The target is a HEAT repeat domain-containing protein from a Caldilineaceae bacterium.

Target sequence: MTTHSLSTLEEEFTTELMATYIEAKRSCRYNATYLLQMLTDLGGVATAKRLLASDNPAAGLTTLWECGRLDLSVEAKVLLPAFVALFTEEERAVARERLKAFGYTV

Starting binder sequence: ETPEEKQKKKERELRVLFARLLEELKGMSNKEIIDSIETFFEFLRQFKITPEEFPEVMALIKKIEKELEKIYKEAKRKLKEEEAQ

Folding the sequences together gives this model.
């Protein structure tokens, strides 16, 4: 049986967010340059935790909502079952509440 | 985390992303292939690394660009043929 170490899971999350950046750029013409810089500098998990702790999360979510692609949000990726071990329930609750504010089913 | 470990981590990330792109291209039209590769080229330009600090990552980027350029040119040629008849 293949098992993922925590460090492997963290790398998978980072590549998932980078792939999400690329797709948002392609399908929504949304260039989240600051997100990419943080991913490169900090890795995906630290980036997501920082964004969840931030008081001003709304600009990226609004853009993705307008495009119909809230599935590409950092908040949506944090909530994917594959990545539950990377985040606390408090962090996941923040992600859930933000997405619910935009009408996204979590 | 040493500079060598950072470099290897960035290389693994790029290899995974490139592999995902190639797999996604298999189901795409020529127009979609062009759009996806152009987007990936823009991502690579914004990957923002210092060549002196990450020479192996830079070498990998150049390799990926060469391989994608071949696919890109072929998709553009095929799209022109489709539009002509």
């Amino acid at each position: 049986m293949t098992t993922h170490s925590l460090s492997t899971l963290e790398e998978e999350f980072t590549t998932e967010l980078m792939a999400t950046y690329i797709e948002a750029k392609r399908s929504c013409r949304y260039n989240a340059t600051y997100l990419l810089q943080m991913l490169t500098d900090l890795g995906g998990v630290a980036t997501a935790k920082r964004l969840l702790a931030s008081d001003n999360p709304a600009a990226g979510l609004t853009t993705l909502w307008e495009c119909g692609r809230l599935d590409l949000s950092v908040e949506a990726k944090v909530l994917l079952p594959a990545f539950v071990a990377l985040f606390t329930e408090e962090e996941r609750a923040v992600a859930r509440e933000r997405l619910k504010a935009f009408g996204y089913t979590v | 985390e040493t500079p060598e470990e950072k470099q290897k981590k960035k290389e693994r990330e790029l290899r995974v992303l490139f592999a995902r792109l190639l797999e996604e291209l298999k189901g795409m039209s020529n127009k979609e292939i062009i759009d996806s590769i152009e987007t990936f080229f823009e991502f690579l330009r914004q990957f923002k690394i210092t060549p002196e600090e990450f020479p192996e990552v830079m070498a990998l980027i150049k390799k990926i660009e060469k391989e994608l350029e071949k696919i890109y040119k072929e998709a553009k040629r095929k799209l022109k043929e489709e539009e002509a008849q």

All structures here are computed rather than measured, and each effect on binding reflects how a structure prediction model judged the interface.

The first variant carries Q46E in binder helix 2, where the glutamine hydrogen-bonds to target Y21. The mutation is predicted to be strongly beneficial, and this variant becomes the template. E46 keeps the hydrogen bond, adds a salt bridge to target K25 and packs against target L36. Glutamate has nearly the shape of glutamine, so the gain probably comes from placing a negative charge beside the lysine.

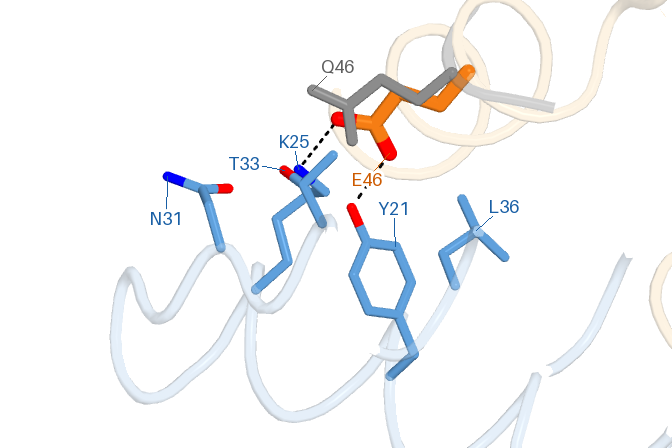
Q46E near target Y21, K25 and L36, with the old side chain in gray, the new one in orange and target residues in blue. These views use one predicted model apiece and draw its polar contacts as dashes; the description keeps to bonds found in a majority of the models.

F40I+E46R changes two helix 2 residues: F40, which rests on target I22, and E46, the partner of target Y21, K25 and L36. The pair is computed to be highly unfavorable. The binder has no reliable placement, so its new contacts cannot be read. An arginine facing target K25 could turn attraction into repulsion, though the smaller side chain at position 40 may also contribute.

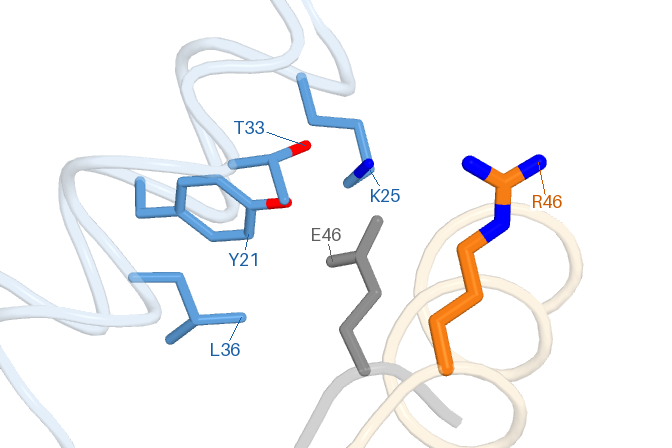
E46R near target Y21, K25 and L36, with the variant superimposed on the template's pose.

In helix 1, E13A+L17P replaces a glutamate lying against target T15 and M18 and a leucine lying against target M18 and A19. This variant is far inferior by the score. A13 reaches only M18, P17 merely grazes target M18 and I22, and binder E42 loses its salt bridge to target K25. Proline lacks the backbone NH that a helix needs, making it the likelier cause, although neither mutation is tested alone.

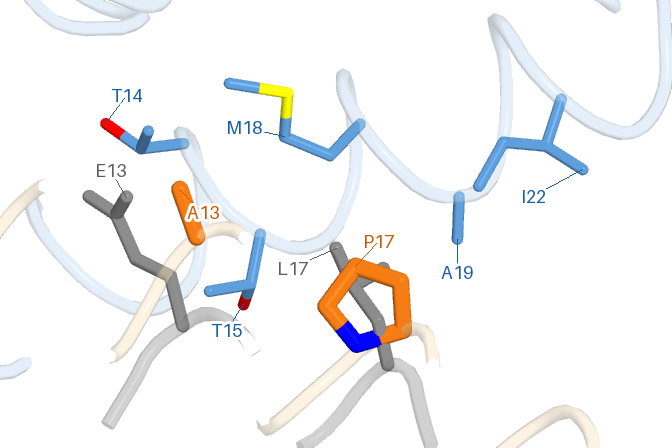
L17P and E13A beside target T14, T15, M18, A19 and I22.

K10Y+R20H also falls in helix 1. K10 hydrogen-bonds to the backbone of target T40, while R20 forms a salt bridge with target E16 and touches target A19. The combination is predicted to be neutral, and the template stays. Y10 preserves the hydrogen bond, whereas H20 gives up the salt bridge and only brushes A19, suggesting that this charge pair matters little.

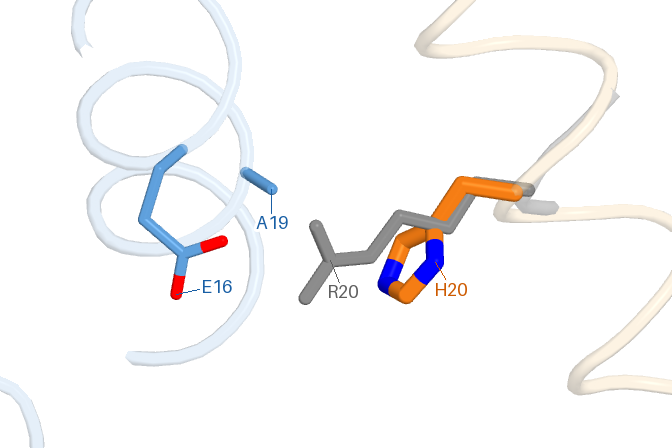
R20H beside target E16 and A19.

R12F+E46D swaps the helix 1 arginine paired with target E11 and shortens the glutamate that meets target Y21, K25 and L36. The changes are predicted to be tolerated, with no gain to carry forward. F12 rests against E11, and D46 retains both polar interactions but no longer reaches L36. Charge seems to matter more than length at position 46.

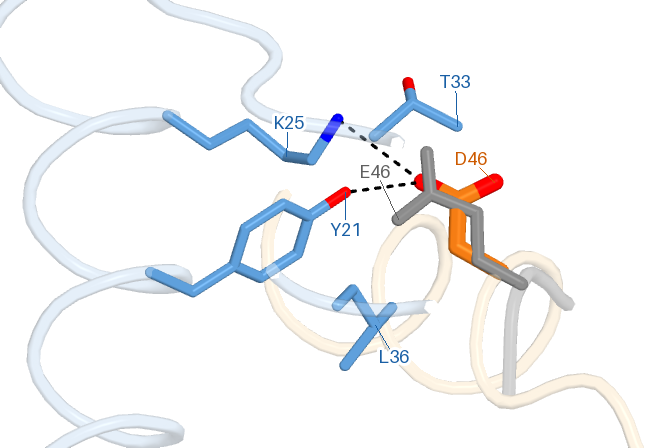
E46D near target Y21, K25 and L36.

K9M+K10F replaces two helix 1 lysines, the first packed against target E11 and the second bonded to the target T40 backbone. The result is superior by the score and becomes the template. M9 still lies on E11, F10 packs on T40, and binder K6 takes over the backbone hydrogen bond. Binder E13 also leaves target T15 and sits close to the like-charged E11. Nonpolar packing with the hydrogen bond preserved may explain the gain, but neither mutation can be credited alone.

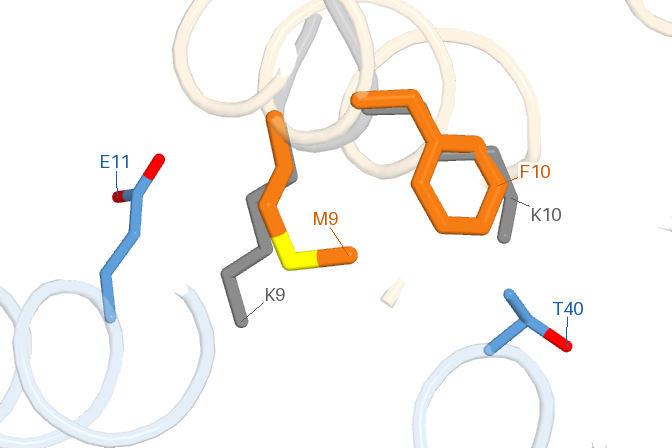
K9M and K10F with target E11 and T40.

R12H+S36Y alters the arginine bridging to target E11 and a helix 2 serine that just reaches target R26. Together they are predicted to be severely damaging. Y36 packs on R26, but H12 hardly meets E11, and binder M9 and E13 lose contact with it too. Since the earlier R12F variant drops the salt bridge without penalty, the cause may be the wider loss of packing on E11, or a bulky tyrosine shifting the binder.

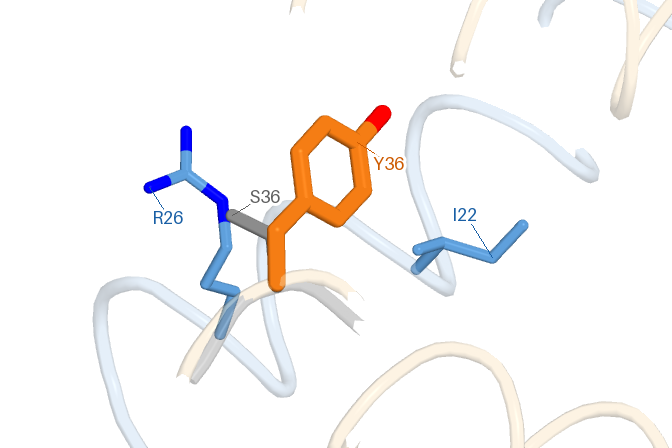
S36Y beside target I22 and R26.

E81K reverses a charge in helix 3, at a position with no stable target contact. The mutation is predicted to be neutral and is not kept. The lysine makes no stable contact either, as expected away from the interface.

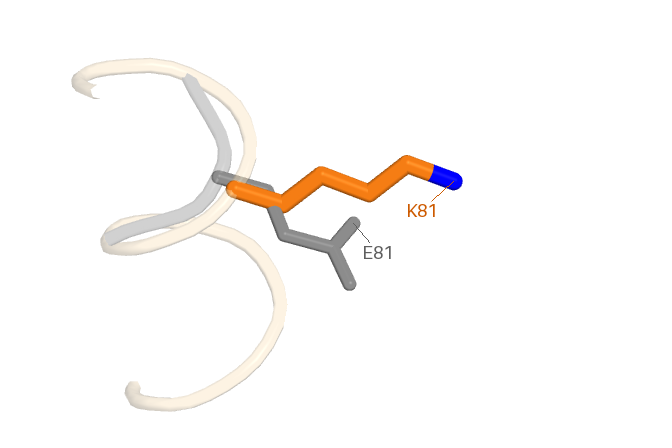
E81K, with no target residue close enough to be drawn.

F10M+D35H changes the phenylalanine on target T40 and a helix 2 aspartate that now only skims target R26. The score is essentially unchanged, as is the template. M10 lets go of the target, while H35 packs on R26 and hydrogen-bonds to its backbone. The loss and gain may cancel, or both contacts may be minor.

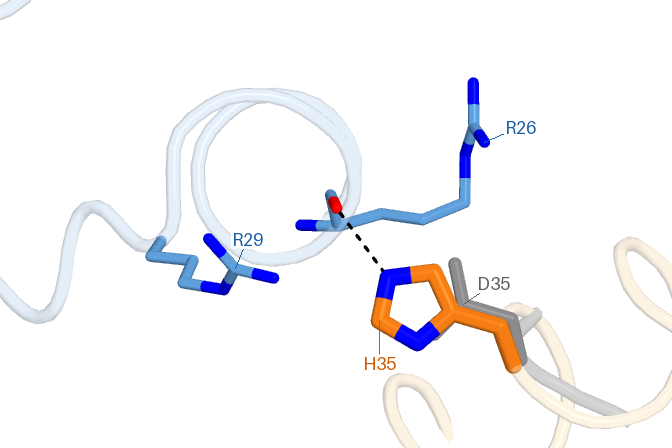
D35H near target R26 and R29.

E13I+F47M replaces the glutamate pressed against target E11 and a helix 2 phenylalanine touching target M18 and T40. This pair is computed to be favorable, and both mutations enter the template. I13 packs on target E11, T14 and T15, M47 lies on target L36 and T40, and binder F43 gains contact with M18. Removing a like-charge pairing and refitting the nonpolar contacts are both plausible contributions.

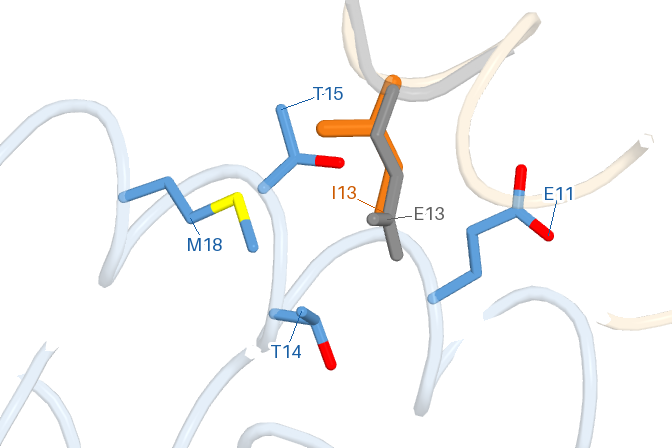
E13I among target E11, T14, T15 and M18.

R20S removes the arginine that pairs with target E16. It is predicted to be tolerated, though with no benefit, and the template stands. S20 has no lasting target contact. In agreement with the R20H variant, this salt bridge appears dispensable, perhaps because water competes for it.

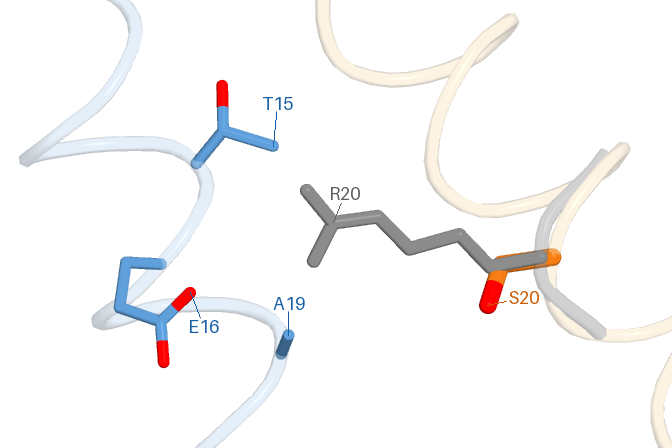
R20S near target T15, E16 and A19.

K48R sits in the loop after helix 2, where the lysine leans on target Q37. The predicted effect is neutral, so K48 remains. R48 only grazes target T33 and Q37, and the looser contact apparently costs little.

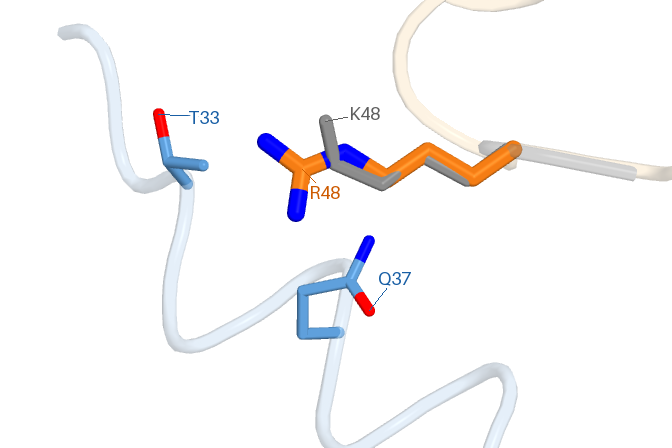
K48R beside target T33 and Q37.

D35A+F43H targets two helix 2 positions. D35 lightly touches target R26 and R29, while F43 nestles among target M18, Y21, I22 and L36. The variant is predicted to be strongly deleterious. A35 makes no steady contact, and H43 keeps M18, I22 and L36 but loses Y21. A smaller, polar ring in this hydrophobic patch is the likelier problem, though D35A may share the blame.

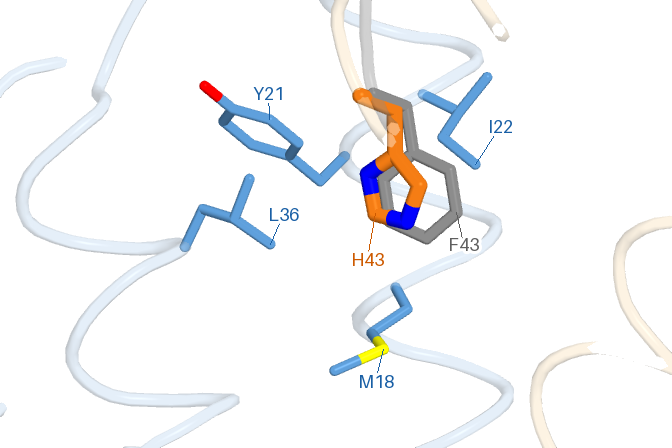
F43H among target M18, Y21, I22 and L36.

F43I changes that same phenylalanine alone, in its site among target M18, Y21, I22 and L36. It is computed to be unfavorable. I43 touches target Y21, I22, K25 and L36 but misses M18, and neighboring contacts rearrange, with binder T39 leaving I22. Hydrophobicity alone seems insufficient, and the broad aromatic ring probably fills the site better.

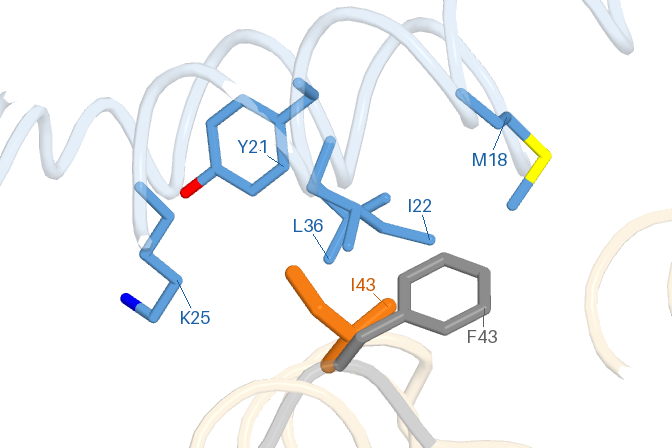
F43I among target M18, Y21, I22, K25 and L36.

K48P places proline at the loop position that rests on target Q37. The variant is level with the template by the score and is not adopted. P48 packs against target Q37 and T40. A loop probably accommodates proline more readily than the helix at position 17 does.

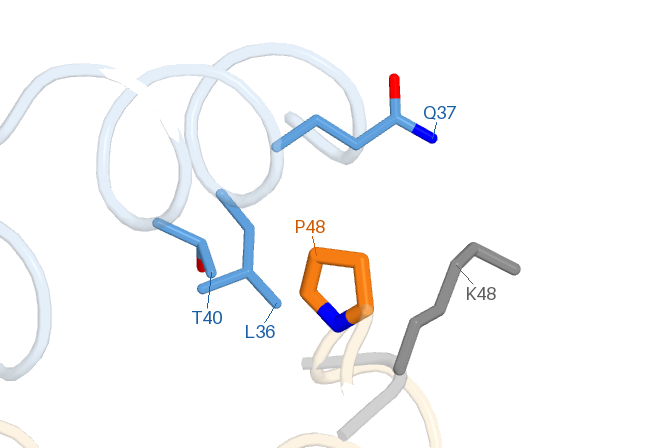
K48P near target L36, Q37 and T40.

T39Q+M47T changes two helix 2 residues: T39, which contacts target I22, K25 and R26, and M47, which covers target L36 and T40. A large loss of binding is predicted. Q39 retains only R26, and T47 scarcely reaches either of its former partners. Packing thins on both sides of binder F43, which likely explains the drop, although the two effects cannot be separated.

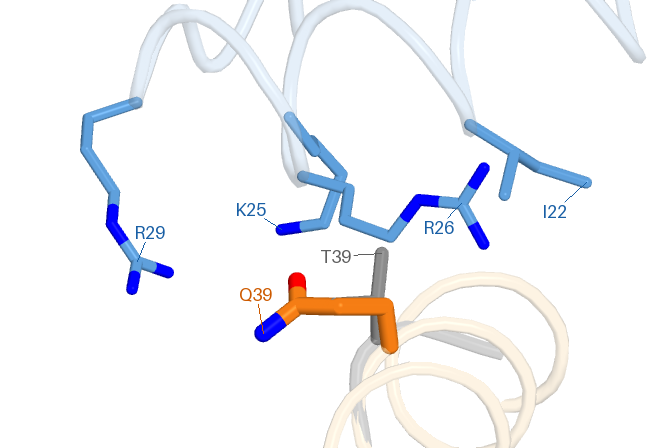
T39Q beside target I22, K25, R26 and R29.

The best design is the last template, carrying K9M+K10F+E13I+Q46E+F47M. It is far superior to the starting binder by the score, and its interface is predicted with confidence.

Final binder sequence: ETPEEKQKMFERILRVLFARLLEELKGMSNKEIIDSIETFFEFLREMKITPEEFPEVMALIKKIEKELEKIYKEAKRKLKEEEAQ

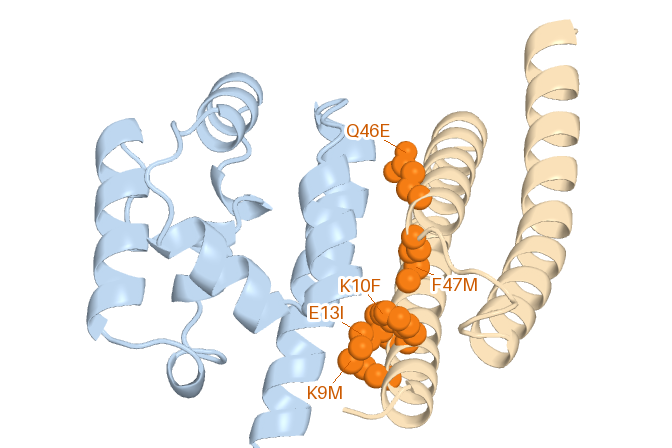
The final complex, with the target in pale blue, the binder in pale orange and side chains that differ from the start as orange spheres.

For this target, the predictions favor a nonpolar center with a well-placed negative charge beside it. In binder helix 2, that means phenylalanine at position 43 against target M18, Y21, I22 and L36, and an acidic residue at 46 to engage target Y21 and K25. These two preferences rest on single mutations. Evidence from paired mutations also supports compact T39 and aromatic F40 on target I22, and a long nonpolar side chain at 47 over target L36 and T40. In helix 1, the favored set is M9, F10, I13 and L17, covering target T40 and the surface from E11 to A19. Binder positions 20, 48 and 81 appear permissive.

The predictions argue against replacing F43 with a smaller or polar residue. With less certainty, since each came with a second mutation, they also disfavor a positive charge at 46, proline at 17, a short polar residue at 47, glutamine at 39, and tyrosine at 36 together with histidine at 12.